# Reading the interface of a minibinder against an iron-sulfur cluster biosynthesis protein

The starting design was a 79-residue helical minibinder that lay with its first and third helices against an iron-sulfur cluster biosynthesis family protein from Bacillaceae. All structures and changes in binding described here were computed, and none was measured experimentally.

Target sequence: MEIVWEEQAIAKLTQLTDGKQGYVKLIYDSEDCGCGDDGVSTLWFISEPEGNEMVVKTNIGDMLVDQDKLIYMDEEMTIAWVEDFNSFRLKNKNGIINPFMHFYNWVK

Starting binder sequence: NEEERELQERATEAVMAVVRLAREGGSRGEVRELIRRNAPYVRRFKDSRRRWRIFKELAENNLSEDAVRMVLELVEEVV

Backbone model:
Amino acid sequence: MEIVWEEQAIAKLTQLTDGKQGYVKLIYDSEDCGCGDDGVSTLWFISEPEGNEMVVKTNIGDMLVDQDKLIYMDEEMTIAWVEDFNSFRLKNKNGIINPFMHFYNWVK
Amino acid sequence: NEEERELQERATEAVMAVVRLAREGGSRGEVRELIRRNAPYVRRFKDSRRRWRIFKELAENNLSEDAVRMVLELVEEVV
């Protein structure tokens, strides 16, 4: 499994993390139950791993992925930036996984 | 497949256009008509818990509270 960040997404991530040390984590945020039908992928920037993560290689270094809530992660994914709506976009070879993926900076 | 990719792209563009129109001060009537014209694409977001949450978050992050309410009401009304 690999994740490829597009150039504009790399620049925006650098801006959003503001030089702070931390881990970029792709999570599957479910509001209610453990059913995968309502889960939405989200990006977190965190100070330390939570303990159930898988490490994924990317073109900008290692990322953490929420192992418990994987939708299907054995193929290459791409993270793009959507400028007009200030959000990321998660894609794979089959299409758009999350067209408006949000970023939350939890680093203190 | 290619059909599904194209549908995903068109549906994404449709909801972006709706939110953009509301953000730019489009009237309730103008927003209603845009939703109606794109109903099959907007329905793709309405008919999925995951995509509906994505749409609501998109609106909430780009619109005033009143505009969010208007857009969501119109989708429920028209779609």

At the centre, the binder's Thr12, Val15, Met16, Val19, Phe45, Ile54 and Leu58 covered a hydrophobic patch formed by the target's Phe85, Pro99 and Phe100. On one flank, binder Arg20 and Arg23 paired with target Asp84. On the other, binder Arg49, Arg50 and Arg53 faced an acidic stretch comprising Asp29, Glu31, Asp32 and Asp38.

Every change was made in the binder, and each variant was compared with the baseline, the best design up to that point.

## Q8M and N62Q

Together, Q8M and N62Q were predicted to boost binding. In helix 1, Gln8 had hydrogen-bonded to the backbone of target Ile96, whereas Met8 rested against Pro99. In helix 3, Gln62 kept the packing of Asn62 on target Phe85 and, one methylene longer, also hydrogen-bonded to its backbone. Either could have outweighed the lost hydrogen bond between binder Asn61 and target His102. Both changes entered the baseline.

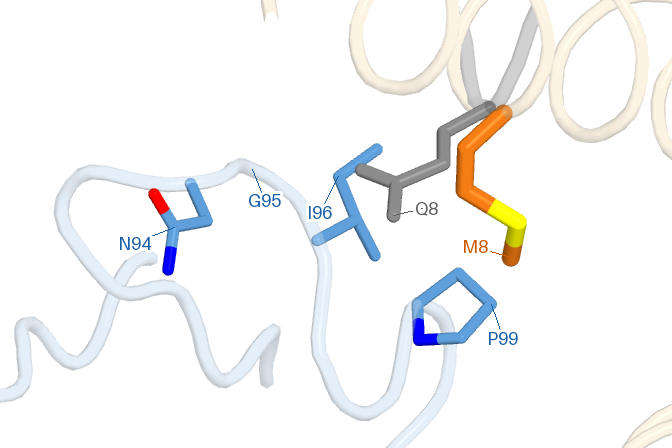
Q8M near target Ile96 and Pro99, with the old side chain gray, the new one orange and target residues blue. Dashes in these pictures mark polar contacts in a single prediction; the text follows the consensus of the predictions, so the two can differ.

## R23Y and R50K

Combining R23Y with R50K was predicted to diminish binding sharply. Arg23 had held target Asp84 through a salt bridge and a backbone hydrogen bond, while Arg50 had lain against Asp38 and Gly39 and bonded to the Ile97 backbone. Tyrosine lacks the charge and lysine the broad guanidinium group, but the variant could not be placed reliably, so its contacts were unknown. It was dropped.

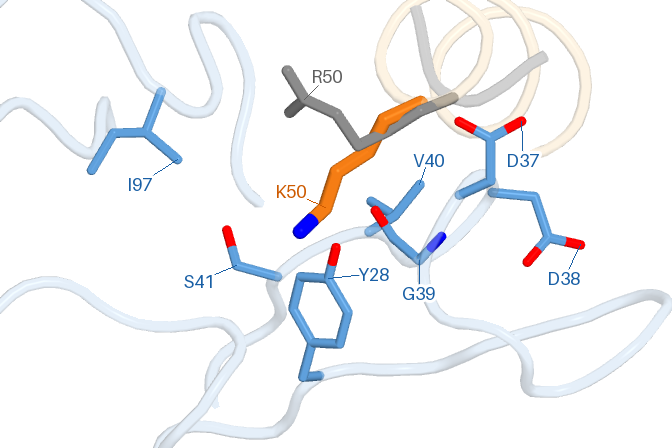
R50K near target Asp38, Gly39 and Ile97, with the variant laid onto the earlier design's pose.

## M8R, R50E and R53K

A steep fall in predicted binding followed M8R, R50E and R53K. These put a charge where Met8 had met target Pro99, reversed the charge beside Asp38, and replaced the arginine that bridged Asp29 and Glu31. With no trustworthy model of the complex, the loss could not be apportioned, and the baseline stood.

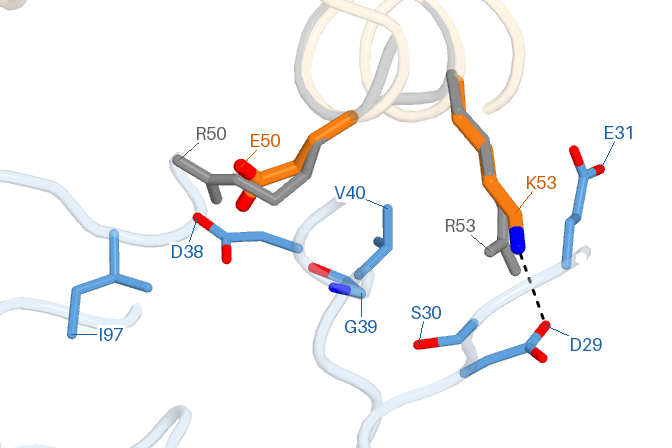
R50E and R53K beside target Asp29, Glu31 and Asp38.

## N61H and Q62L

N61H with Q62L was predicted to diminish binding severely. Asn61 had touched target His102, and Gln62 had bonded to the Phe85 backbone, which a leucine side chain cannot do. That may have contributed, although the binding arrangement was too uncertain to tell. Neither change was kept.

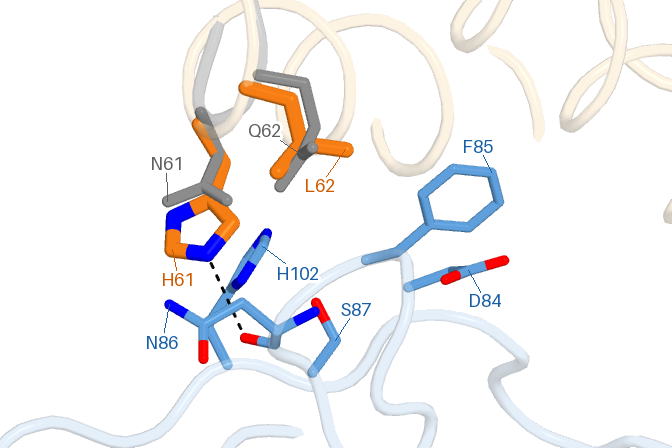
N61H and Q62L near target Phe85 and His102.

## M8I, R23Y and N61D

The variant carrying M8I, R23Y and N61D also showed greatly diminished predicted binding. It branched the side chain next to target Pro99, removed a positive partner of Asp84 and placed an acid by His102. Again no dependable pose emerged to separate these effects, and the variant was discarded.

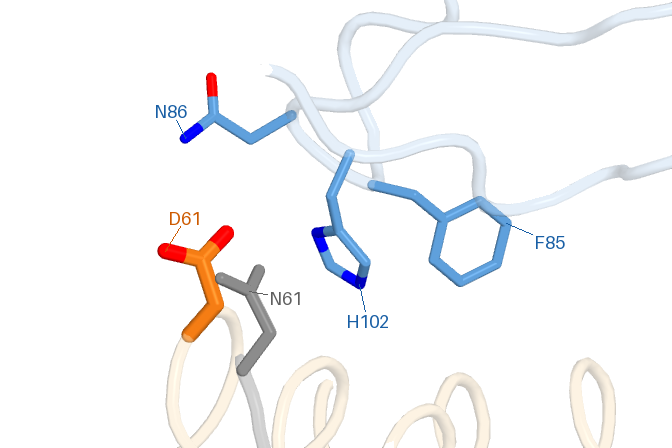
N61D near target Phe85, Asn86 and His102.

## I54M

On its own, I54M was predicted to diminish binding. From helix 3, Ile54 had contacted target Val40, Asn98, Pro99 and Phe100. Met54 kept Val40 and Asn98 but let go of both rings, suggesting that compact, branched isoleucine filled this space better. Binder Glu57 also came close to the like-charged target Glu31. Isoleucine stayed.

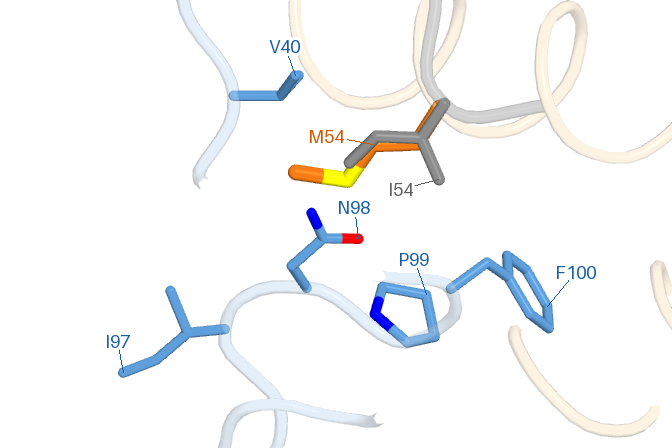
I54M among target Val40, Asn98, Pro99 and Phe100.

## T12V

The single change T12V was predicted to boost binding. Val12 preserved the threonine's contacts with target Pro99 and Phe100 and reached Ile96 in this model, although binder Met8 slipped off Pro99. Swapping a hydroxyl for a methyl leaves the shape nearly intact, so the gain probably came from removing a polar group from a greasy surface. Val12 was carried forward.

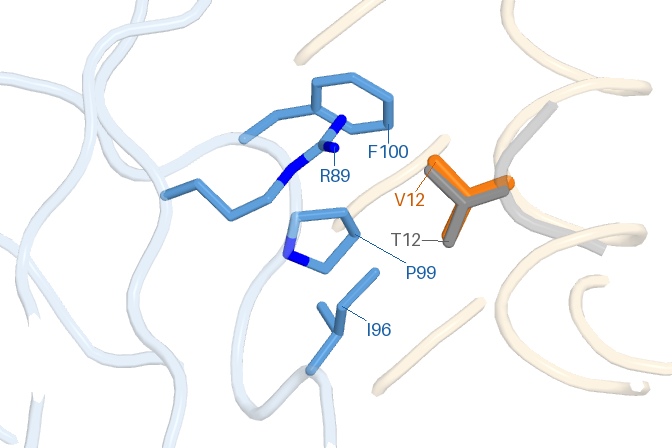
T12V against target Ile96, Pro99 and Phe100.

## M16E, E57N and V68T

Predicted binding got a boost from M16E, E57N and V68T together. Glu16 lay on target Phe85 and Phe100 as methionine had, and added a salt bridge to Arg89. Asn57 only grazed target His102, but it removed the negative charge near Glu31. Position 68, in helix 4, stayed clear of the target. Either charge change could explain the gain, and all three joined the baseline.

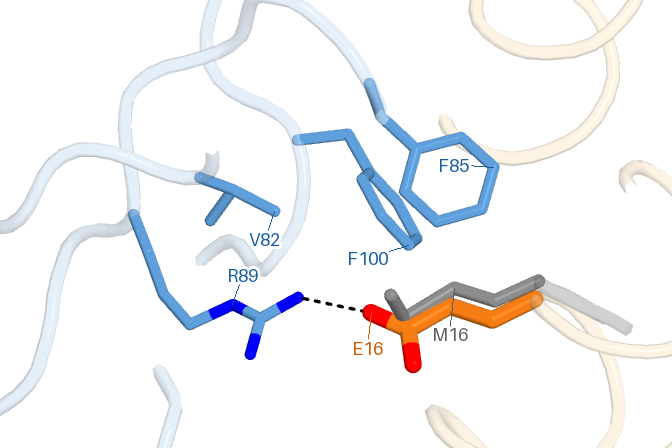
M16E beside target Phe85, Arg89 and Phe100.

## E33R, L34V and K46A

E33R, L34V and K46A left predicted binding essentially unchanged. These helix 2 positions had no lasting contact with the target before or after, which probably explains why even a charge reversal passed unnoticed. They were not adopted.

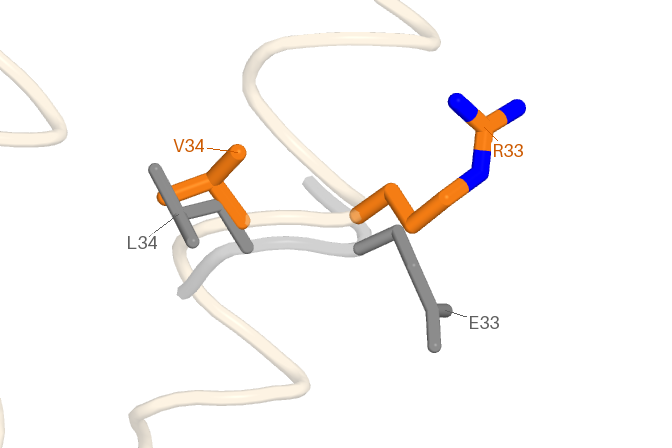
E33R and L34V, with no target residue close enough to draw.

## N1S, E30R and P40E

Little difference in binding was predicted for N1S, E30R and P40E. Neither the old nor the new side chains, at the binder's N-terminus and in helix 2, engaged the target consistently. The baseline was retained.

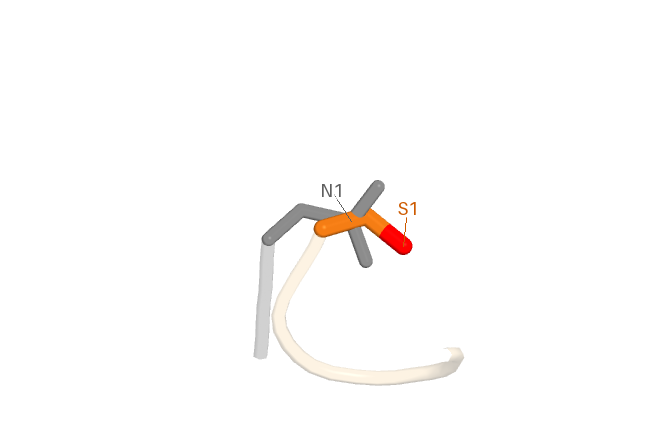
N1S, with no target residue near enough to appear.

## L58Y

L58Y was predicted to diminish binding by a wide margin. Leu58, in helix 3, had packed against both target Phe85 and Phe100. Tyr58 kept Phe100 but exchanged the Phe85 packing for a backbone hydrogen bond.

The effects spread. Binder Val12 gained contact with target Phe85, Phe45 with Phe100, and Arg49 with Glu31. Meanwhile, binder Val19 left Phe85, and the salt bridges from Glu16 to target Arg89 and from Arg20 to Asp84 broke. The larger ring apparently shifted the interface, costing more than the new contacts returned. Leucine remained.

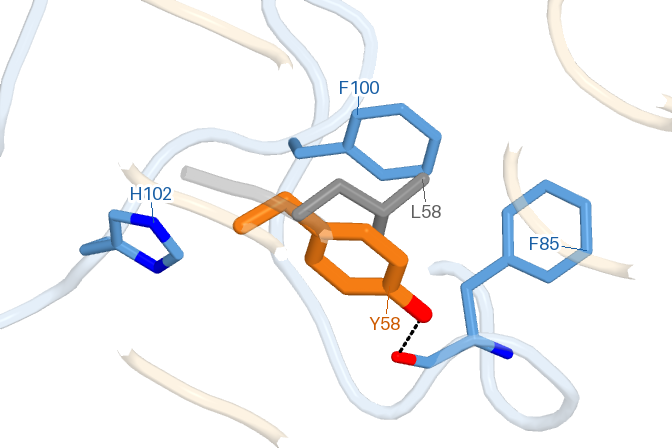
L58Y near target Phe85, Phe100 and His102.

## E3A and E73D

With E3A and E73D, predicted binding held about level. Both positions, early in helix 1 and in helix 4, lay outside the interface whichever residue they carried. The pair was set aside.

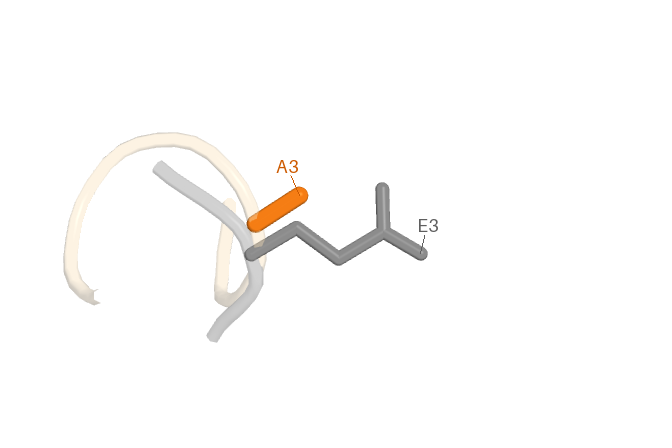
E3A, with no target residue within drawing range.

## E3A

E3A alone likewise made no appreciable difference to predicted binding. Neither glutamate nor alanine made steady contact with the target, and the result argued against the preceding pair having hidden opposing effects. Glu3 stayed.

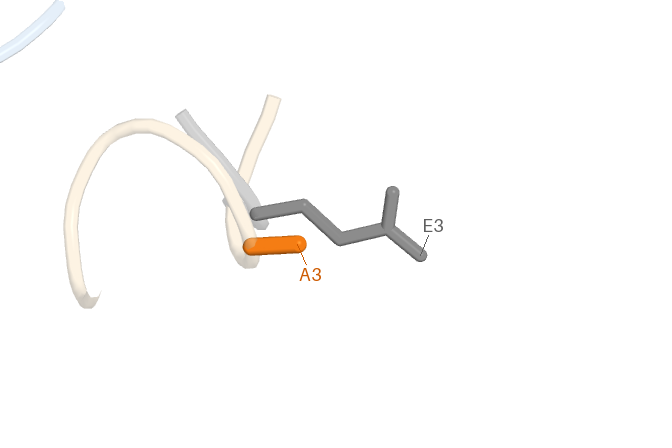
The E3A change, with no target residue close enough to show.

## R23H and R50E

Pairing R23H with R50E was predicted to diminish binding. The shorter, largely neutral His23 lost the arginine's hold on target Asp84. Arg50 had packed against Asp38 and Gly39, whereas Glu50 merely brushed the stretch from Asp37 to Val40, along with Ile97. Both changes withdrew positive charge from acidic surroundings, so either could have been responsible. Neither was kept.

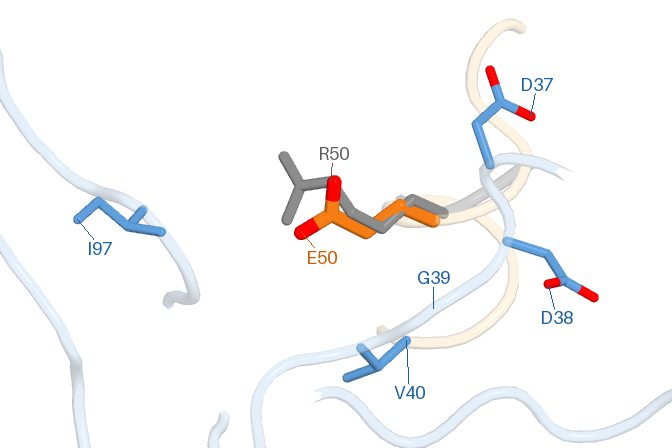
R50E beside target Asp37, Asp38, Gly39 and Ile97.

## R23Y

Made by itself, R23Y was predicted to diminish binding. Tyr23 found no stable contact to replace the salt bridge and backbone hydrogen bond to target Asp84. Like the histidine variant, this suggested a need for a long, positive side chain. The loss was smaller than in the earlier combinations containing R23Y, though those had a different baseline. Arg23 was retained.

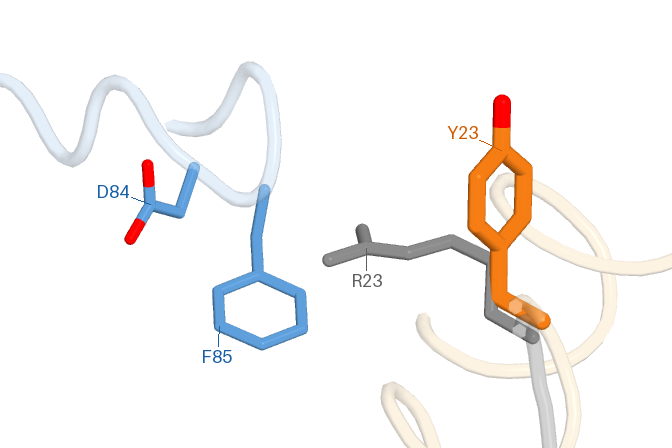
R23Y near target Asp84 and Phe85.

## E16L

For E16L, the prediction was strongly diminished binding. Leu16 still touched target Phe85 and Phe100 but could not pair with Arg89. The hydrogen bond from binder Asn61 to target His102, which had returned in the baseline, also disappeared. The salt bridge therefore seemed valuable, although methionine had served here without it, so leucine's branching may have added to the cost. Glu16 stayed.

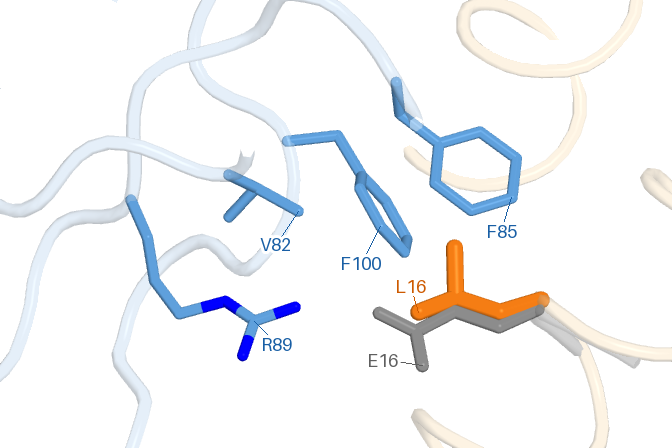
E16L beside target Phe85, Arg89 and Phe100.

## M8L, R20M and R49I

M8L, R20M and R49I together were predicted to diminish binding. Leu8 settled on target Ile96 instead of Pro99. Met20 and Ile49 preserved packing on Phe85 and Asp38, respectively, but gave up the salt bridges to Asp84 and Asp32. Binder Arg23 lost its bridge to Asp84 too. Packing apparently could not replace charge pairing on these flanks, though no change was tested separately. The variant was dropped.

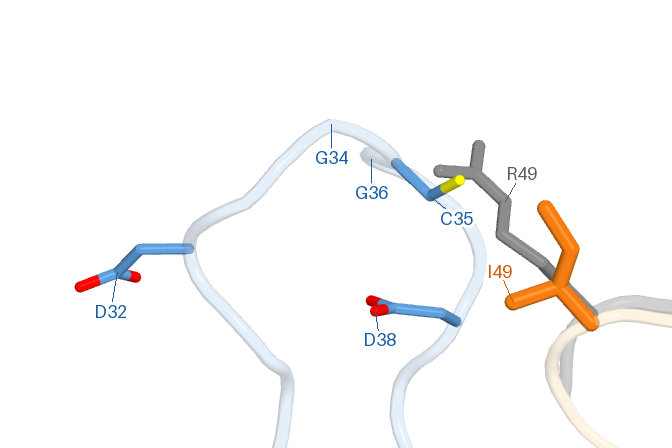
R49I near target Asp32 and Asp38.

## The final design and what the target wants

The best design carried Q8M, T12V, M16E, E57N, N62Q and V68T. Its interface was modelled with confidence, and it was predicted to bind far better than the starting design. In this model, binder Met8 was back on target Pro99, and Val12 no longer reached Ile96.

Final binder sequence: NEEERELMERAVEAVEAVVRLAREGGSRGEVRELIRRNAPYVRRFKDSRRRWRIFKNLAENQLSEDATRMVLELVEEVV

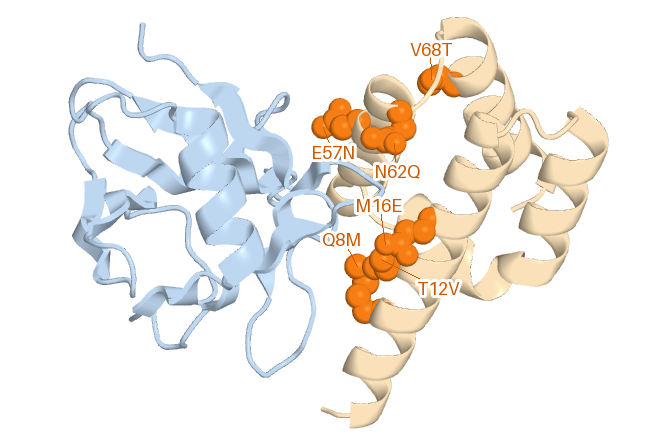
The final complex, with the target pale blue, the binder pale orange and side chains that differ from the start as orange spheres.

The predictions favored closely fitting aliphatic side chains over the target's Phe85, Pro99 and Phe100: valine at binder position 12, isoleucine at 54 and leucine at 58. Binder Val15, Val19 and Phe45 completed this cover but were never varied.

Around that centre, they favored complementary charges. The clearest cases were binder Glu16 for target Arg89 and Arg23 for Asp84. Arginines at 20, 49, 50 and 53 also suited the acidic flanks, though that evidence came only from combined changes, as did the support for Met8, a neutral residue at 57, Asn61 by target His102 and Gln62 at the Phe85 backbone.

The predictions argued against a bulky aromatic at 58, methionine at 54, leucine at 16 and stripping positive charge from the flanks. Variants confined to positions away from the interface offered no predicted gain.